The target is a Streptomyces protein of peptidase inhibitor family I36.

Target sequence: MSSWTKRAATTVSGMALVAGSLLAGAPSAQAAGACASDALCIYDGSSFTGKKISSRSTNSCFSTSSYDFDWIASYKNNLPVKAIVWVPHDKYPWFREARTFPAGGFSSRIGVDGLGGEYYDQVCMGNAKPWG

Starting nanobody, numbered sequentially along the chain: QVQLQESGGGLVQAGGSLRLSCAASGSTFSISPMGWYRQAPGKEREFVATIGRRGTAEYADSVKGRFTISRDNAKNTVYLQMNSLKPEDTAVYYCAVRRPYSYYYNEESYYWGQGTQVTVSS

This is the structural model for those sequences.
């Protein structure tokens, strides 16, 4: 709870963008393109198009709403760990796993259900949890 | 209770155009994805188009280039402009709005309209 609250309240929109995508593991927003061989890339368009968020972290979370994403439409996970999209849940611990992106996995079309588009939706790499 | 009111369906000749509208009432939908699905007789309901609050749009491959989705967040209304219609586009078209804070990514995660018939004759 406390680590979730601190991360969500303090850093989500400003630090990820301000950190310039230069910090190890910090996500970066950029135009669609190739996914680095050591990164997770998520896209707001199908077939790896639109805006892209990339991260090399294997043990952290980020919020897609901080990058003006309407949703996650496609992904490539070139990390050696899985990534999980967590969504709000009305029972403790307030988040539920909505989708798993296996290590080495990809999909050119995730679906049209608005995955990753809500304010508190988070993408967590490795065993990281949205509450710490 | 959320209500969805679809309009704009009808009979049109192949190659023609129709514009569907769907007005949502009962909550603020400016933050929810809105979209259109369709169901032809004897077939499963299929995705047509969706649009996010920031205007990101996704389309089924079968309608790309012919259909355009748009939304007016002040009116909580989504539109589907359908051009170059083909007989294969004949279906009941359903408006859908994603429920806020839904944790399931299935049909129960959406509010659905009653549907509007679109018939494209040869």

All structures and outcomes here are computed predictions, judged at the binding interface, and none has been measured.

For G52->N with Y105->F, predicted binding to the target is much lower than for the starting design. Before the change, G52 in CDR2 grazes the target's D70 and W71, while Y105 in CDR3 lies against the target's V87, D113 and L115. The variant cannot be placed reliably on the target. Phenylalanine only removes a hydroxyl, whereas asparagine adds a side chain where there may be no room, but the pair does not separate these effects.

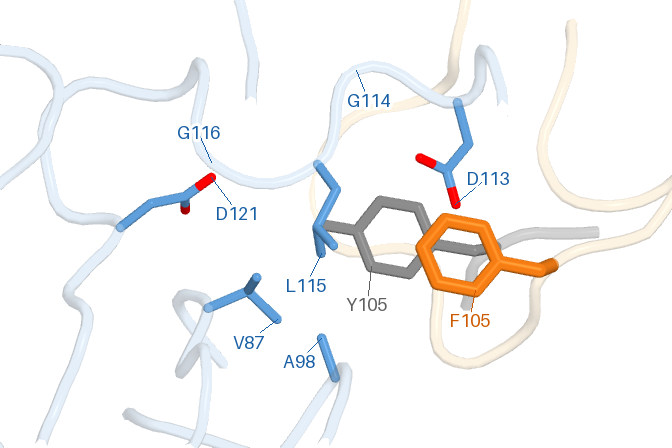
Y105->F laid onto the earlier design's pose near the target's V87, D113 and L115, with the old side chain gray, the new one orange and target residues blue. These views use one predicted model apiece and draw its polar contacts as dashes; only those that persist from model to model count as bonds in the text.

The Y105->T variant should bind about as well as the current lead, which is still the starting design. The short threonine gives up the tyrosine's contacts with the target's V87, D113 and L115. Meanwhile the binder's Y103 moves from the target's P88, H89 and D90 to E118 and D121, hydrogen bonding to the latter. CDR3 appears able to compensate by settling elsewhere. The mutation is not kept.

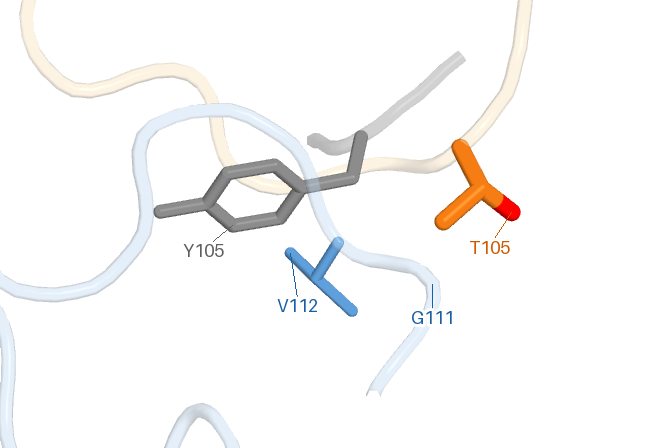
Y105->T, with the old binder laid onto the new pose, near the target's G111 and V112.

Y59->R is predicted to leave the binder neither more nor less potent. Y59 in CDR2 hydrogen bonds to the target's R109 through its backbone. The arginine makes no lasting contact, and the binder's E58 stops resting against the target's S46. These contacts seem to matter little, and the lead is unchanged.

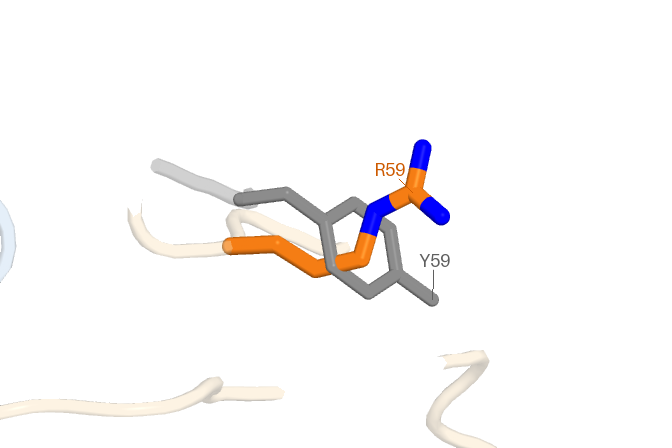
Y59->R, with no target residue near enough to draw.

The variant with G55->N and E58->Y is predicted to lose much of its affinity. In the lead's CDR2, G55 only brushes the target's D70. E58 touches the target's G45, S46 and W71, hydrogen bonds to S46 and forms a salt bridge with R109. No dependable bound model emerges for the variant. Replacing glycine could strain the loop, and the tyrosine could crowd W71, so either mutation may be responsible.

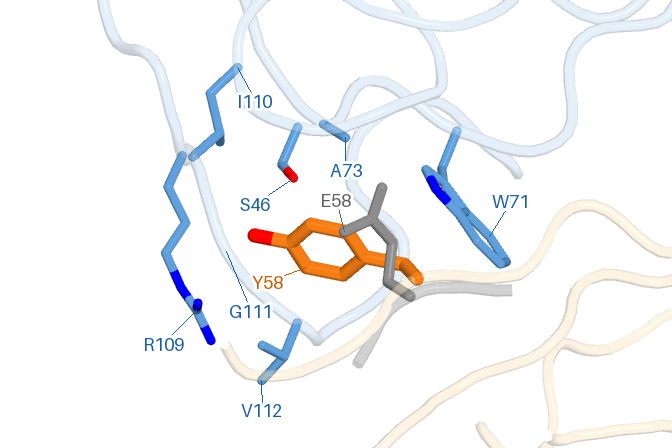
E58->Y among the target's S46, W71, R109 and V112.

No effect on affinity is expected from Y59->Q. Like arginine, glutamine loses the backbone hydrogen bond to the target's R109, and the binder's Y103 also lets go of the target's H89 and D90. With aromatic, charged and neutral polar residues faring alike, position 59 probably contributes little. The starting design remains the lead.

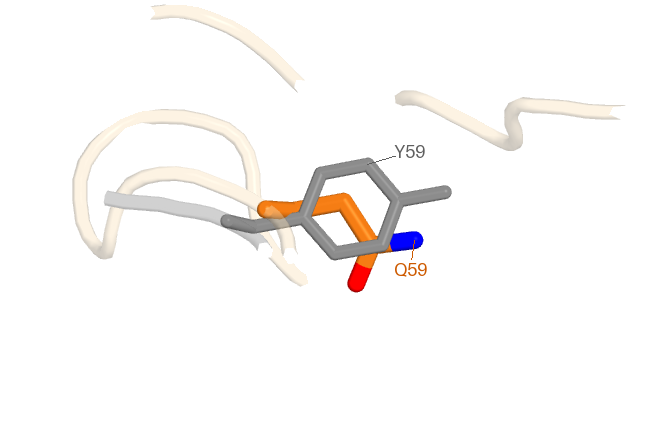
Y59->Q, with no target residue in drawing range.

Against the current lead, T56->S with Y110->R is predicted to bind worse. Serine preserves the hydrogen bonds from CDR2 position 56 to the target's D70 and still touches W71, but loses the threonine's contact with D44. In CDR3, arginine replaces the tyrosine's packing against the target's D113 with a salt bridge. The pose shifts, separating the binder's Y103 from the target's H89 and D90, and its Y105 from L115. Complementary charge is not enough to rescue this pair, which is dropped.

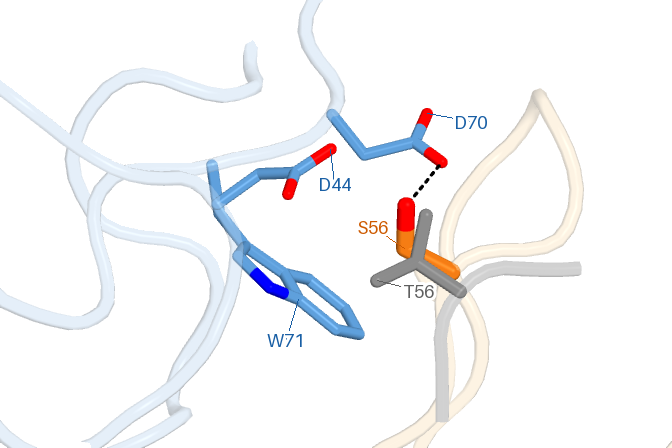
T56->S beside the target's D44, D70 and W71.

For Y110->E, predicted binding is higher. The glutamate loses the tyrosine's contact with the target's D113 and finds no regular partner. The binder repositions so that its P100 and Y101 meet D113 and Y101 also reaches the target's A98, while Y105 leaves D113 and L115. The benefit may come from this rearrangement, perhaps prompted by repulsion between the acids, since the glutamate's own contacts cannot explain it. This variant becomes the current lead.

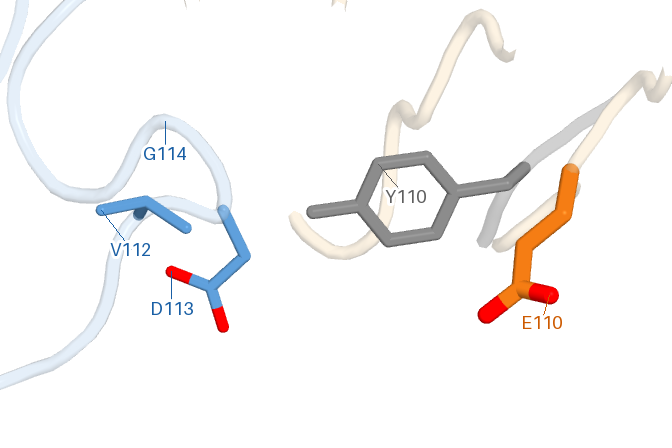
Y110->E near the target's V112, D113 and G114.

The P33->W and G52->R variant should bind far less tightly than the current lead. P33 in CDR1 lightly touches the target's W71 and G114, and G52 skims D70 and W71. With both enlarged, the binding mode becomes uncertain. Two large side chains aimed at the same tryptophan plausibly keep the surfaces apart, even though arginine would complement the charge of D70.

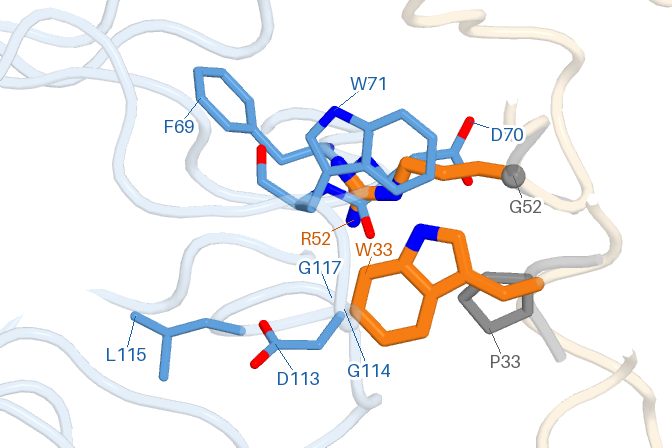
P33->W and G52->R laid onto the earlier design's pose, around the target's D70, W71 and G114.

R54->H with E58->W is predicted to render the binder much less potent. In the lead, R54 in CDR2 forms salt bridges with the target's D68 and D70 and a hydrogen bond to the backbone of F69. E58 hydrogen bonds to the target's S46 and touches W71. The variant has no trustworthy placement. Histidine is shorter than arginine and mostly uncharged, a poor match for this acidic loop, although the bulk of tryptophan at 58 could also account for the loss.

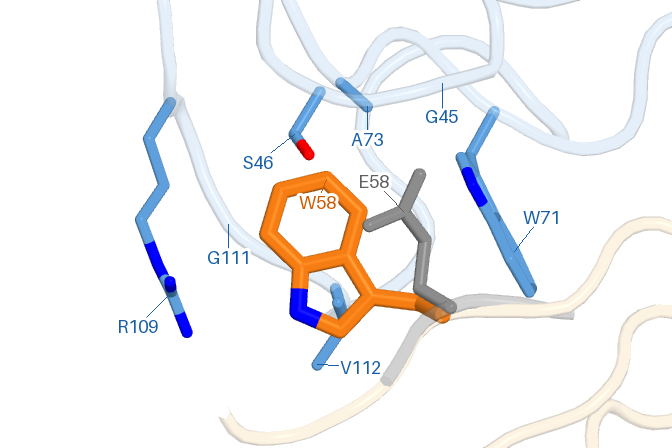
E58->W among the target's S46, W71, R109 and V112.

The variant with G52->P and Y101->V is expected to lose affinity sharply. G52 sits at the edge of the target's D70 and W71, while Y101 in CDR3 lies against A98, D113 and L115 and hydrogen bonds to D113. Again the complex cannot be modelled with confidence. Proline restricts the backbone, and valine lacks the tyrosine's reach and hydroxyl. Asparagine, arginine and proline at 52 all accompany large losses, though always alongside another mutation.

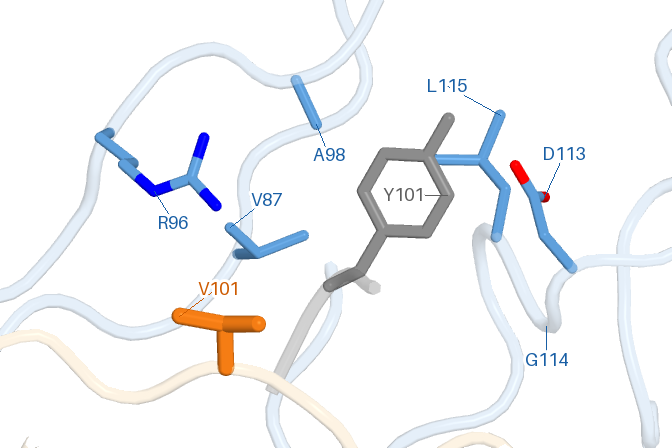
Y101->V laid onto the earlier design's pose, near the target's A98, D113 and L115.

The predicted effect of T56->N with Y104->L on affinity is strongly detrimental. T56 hydrogen bonds to the target's D70 through both backbone and side chain and leans on W71, while Y104 in CDR3 rests against the target's P88. The variant's position on the target is unresolved. Asparagine may put its polar groups in the wrong place for D70, and leucine lacks a flat ring to lay against proline. Their shares of the loss are unknown.

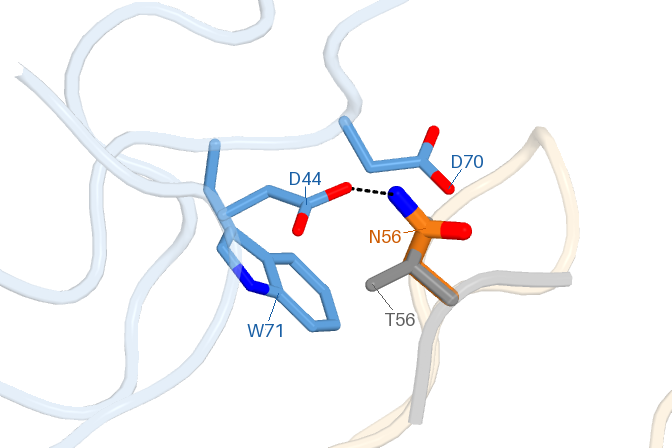
T56->N beside the target's D44, D70 and W71.

Compared with the current lead, P33->G with Y59->T is a predicted step down. The slight contacts of P33 with the target's W71 and G114, and of Y59 with R109, disappear. In the shifted pose, the binder's P100 gains the target's G114, but framework residue F47 loses V112 and Y101 loses D113. Earlier tolerance at 59 points tentatively to the loss of proline, which may stiffen CDR1. The lead still carries only Y110->E.

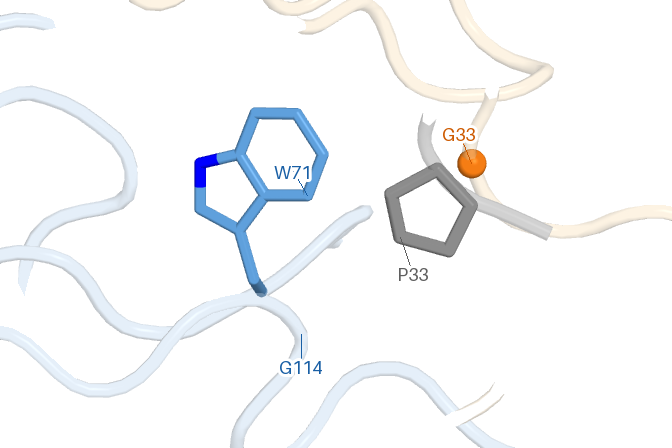
P33->G near the target's W71 and G114.

For S32->G with R53->Y, modelled binding is higher. Position 32 in CDR1 makes no persistent contact before or after. In CDR2, Y53 retains the backbone hydrogen bond to the target's D70 but loses the arginine's bond to the backbone of G117, which the binder's R54 takes over. The binder's P33 and R98 now rest against the target's G114 and D113, respectively, while its F47, E58 and P100 lose packing with V112, S46 and D113. The gain seems indirect and cannot be assigned to either mutation. Both join Y110->E in the current lead.

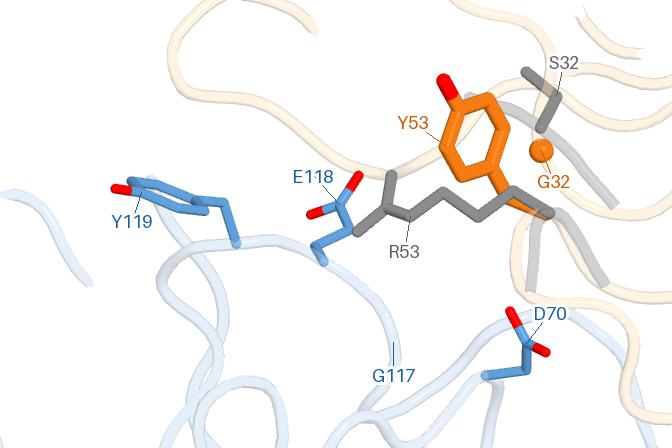
S32->G and R53->Y near the target's D70, G117, E118 and Y119.

The E110->Y variant should bind less tightly than the current lead. The restored tyrosine hydrogen bonds to the target's D113, where glutamate had no partner, but the pose moves. The binder's P33, T50 and R54 lose packing with the target's G114, V112 and F69, respectively, and its K64 approaches the like-charged target R109. These costs apparently outweigh the new bond and added contacts with the target's D44 and Y120. The lead keeps E110.

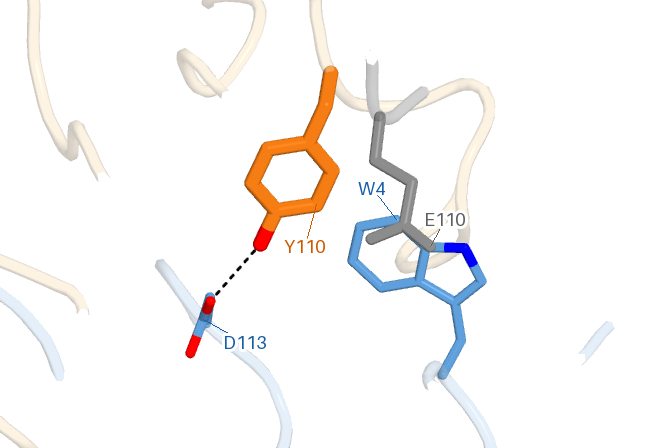
E110->Y with the target's W4 and D113.

E58->A with E110->Y is predicted to make the binder more potent. Alanine gives up the glutamate's hydrogen bonds to the target's S46 and its contact with W71, keeping only V112. Y110 both hydrogen bonds to and lies against the target's D113. As the pose adjusts, the binder's I31 reaches the target's E118 and Y119 and F47 regains V112, while R98, P100 and Y101 shed some packing. Because E110->Y alone is unfavorable, the improvement traces to E58->A in this background. A small side chain may let the binder seat better near V112, which also fits the losses in variants with tyrosine or tryptophan at 58. Both mutations enter the current lead.

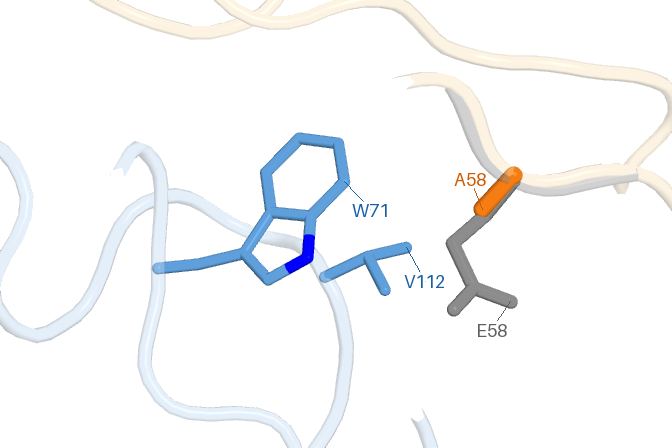
E58->A, with the old binder laid onto the new pose, beside the target's W71 and V112.

The S102->G variant is predicted to lose a great deal of affinity. S102 in CDR3 hydrogen bonds through its backbone to R96, on a strand of the target. Glycine has the same backbone groups, yet the bond disappears, suggesting that added flexibility changes the loop's shape. The binder's I31 also leaves the target's E118 and Y119, and P33 leaves D113. New contacts from the binder's R54 to the target's D68, and from Y103 to V87 and D121, do not compensate. S102 stays.

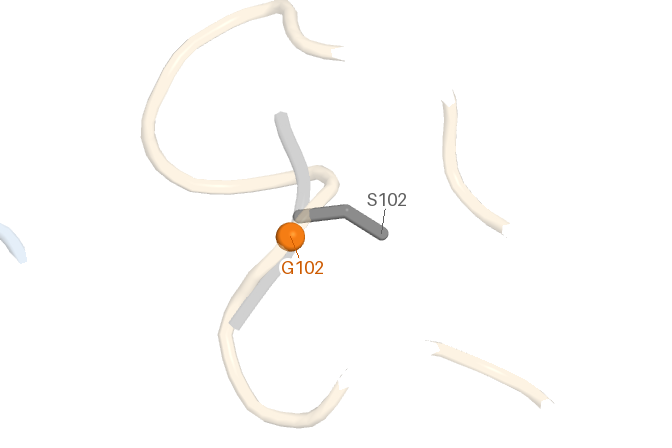
S102->G, with no target residue close enough to show.

The expected effect of G55->R with T56->H on affinity is severely detrimental. Both positions keep their hydrogen bonds to the target's D70, and the binder's R54 gains a salt bridge with D68. However, histidine touches the target's D68 in place of W71, and the bond between the binder's S102 and the target's R96 is lost. Larger residues in CDR2 may disturb how CDR3 meets the target, though neither mutation is tested alone. The pair is not kept.

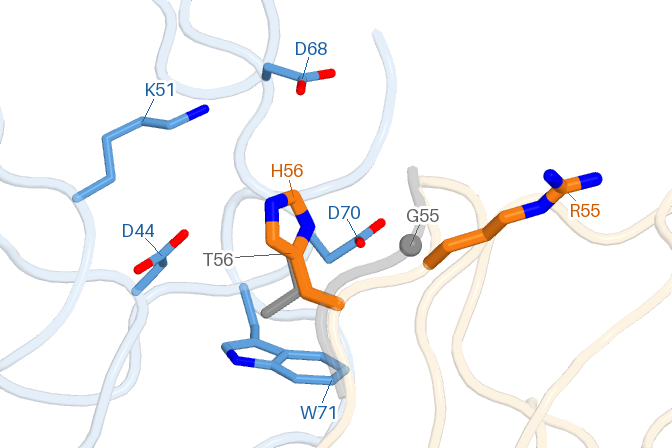
G55->R and T56->H near the target's D44, D68, D70 and W71.

The best design overall carries S32->G, R53->Y and E58->A, with position 110 back at its original tyrosine. It is predicted to bind far better than the starting design, and its interface is modelled with confidence.

Final sequence: QVQLQESGGGLVQAGGSLRLSCAASGSTFSIGPMGWYRQAPGKEREFVATIGYRGTAAYADSVKGRFTISRDNAKNTVYLQMNSLKPEDTAVYYCAVRRPYSYYYNEESYYWGQGTQVTVSS

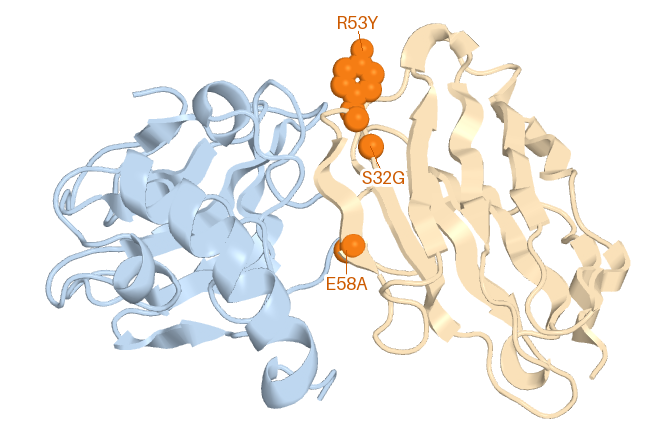
The whole final complex, with the target pale blue, the binder pale orange and the side chains that differ from the start as orange spheres.

The predictions favor a binder whose CDR2 wraps the target's loop from D68 to W71. The backbone of binder positions 53 to 56 hydrogen bonds to D70, with arginine at 54 supplying a salt bridge and threonine at 56 a compact hydroxyl-bearing side chain against W71. Glycine at 52 and 55 and proline at 33 look safest, although that evidence comes from paired mutations.

The target's V112 to L115 form a second patch. A small residue at binder position 58 is favored there, joining F47 and T50 against V112, while R98, Y105 and Y110 meet D113. Position 110 depends on context: glutamate is preferred to tyrosine while E58 is present, but the best design pairs tyrosine with A58. Serine at 102 is favored over glycine and, with Y103, gives backbone hydrogen bonds to the target's R96. At the edge, the binder's F29 and I31 cover the target's Y119. Position 59 tolerates varied side chains, and 105 accepts threonine in the starting background.

The predictions argue against adding bulk around the target's W71, loosening CDR3 at 102, and judging a mutation by a new salt bridge or hydrogen bond alone, since several variants gain one and are still predicted to bind worse.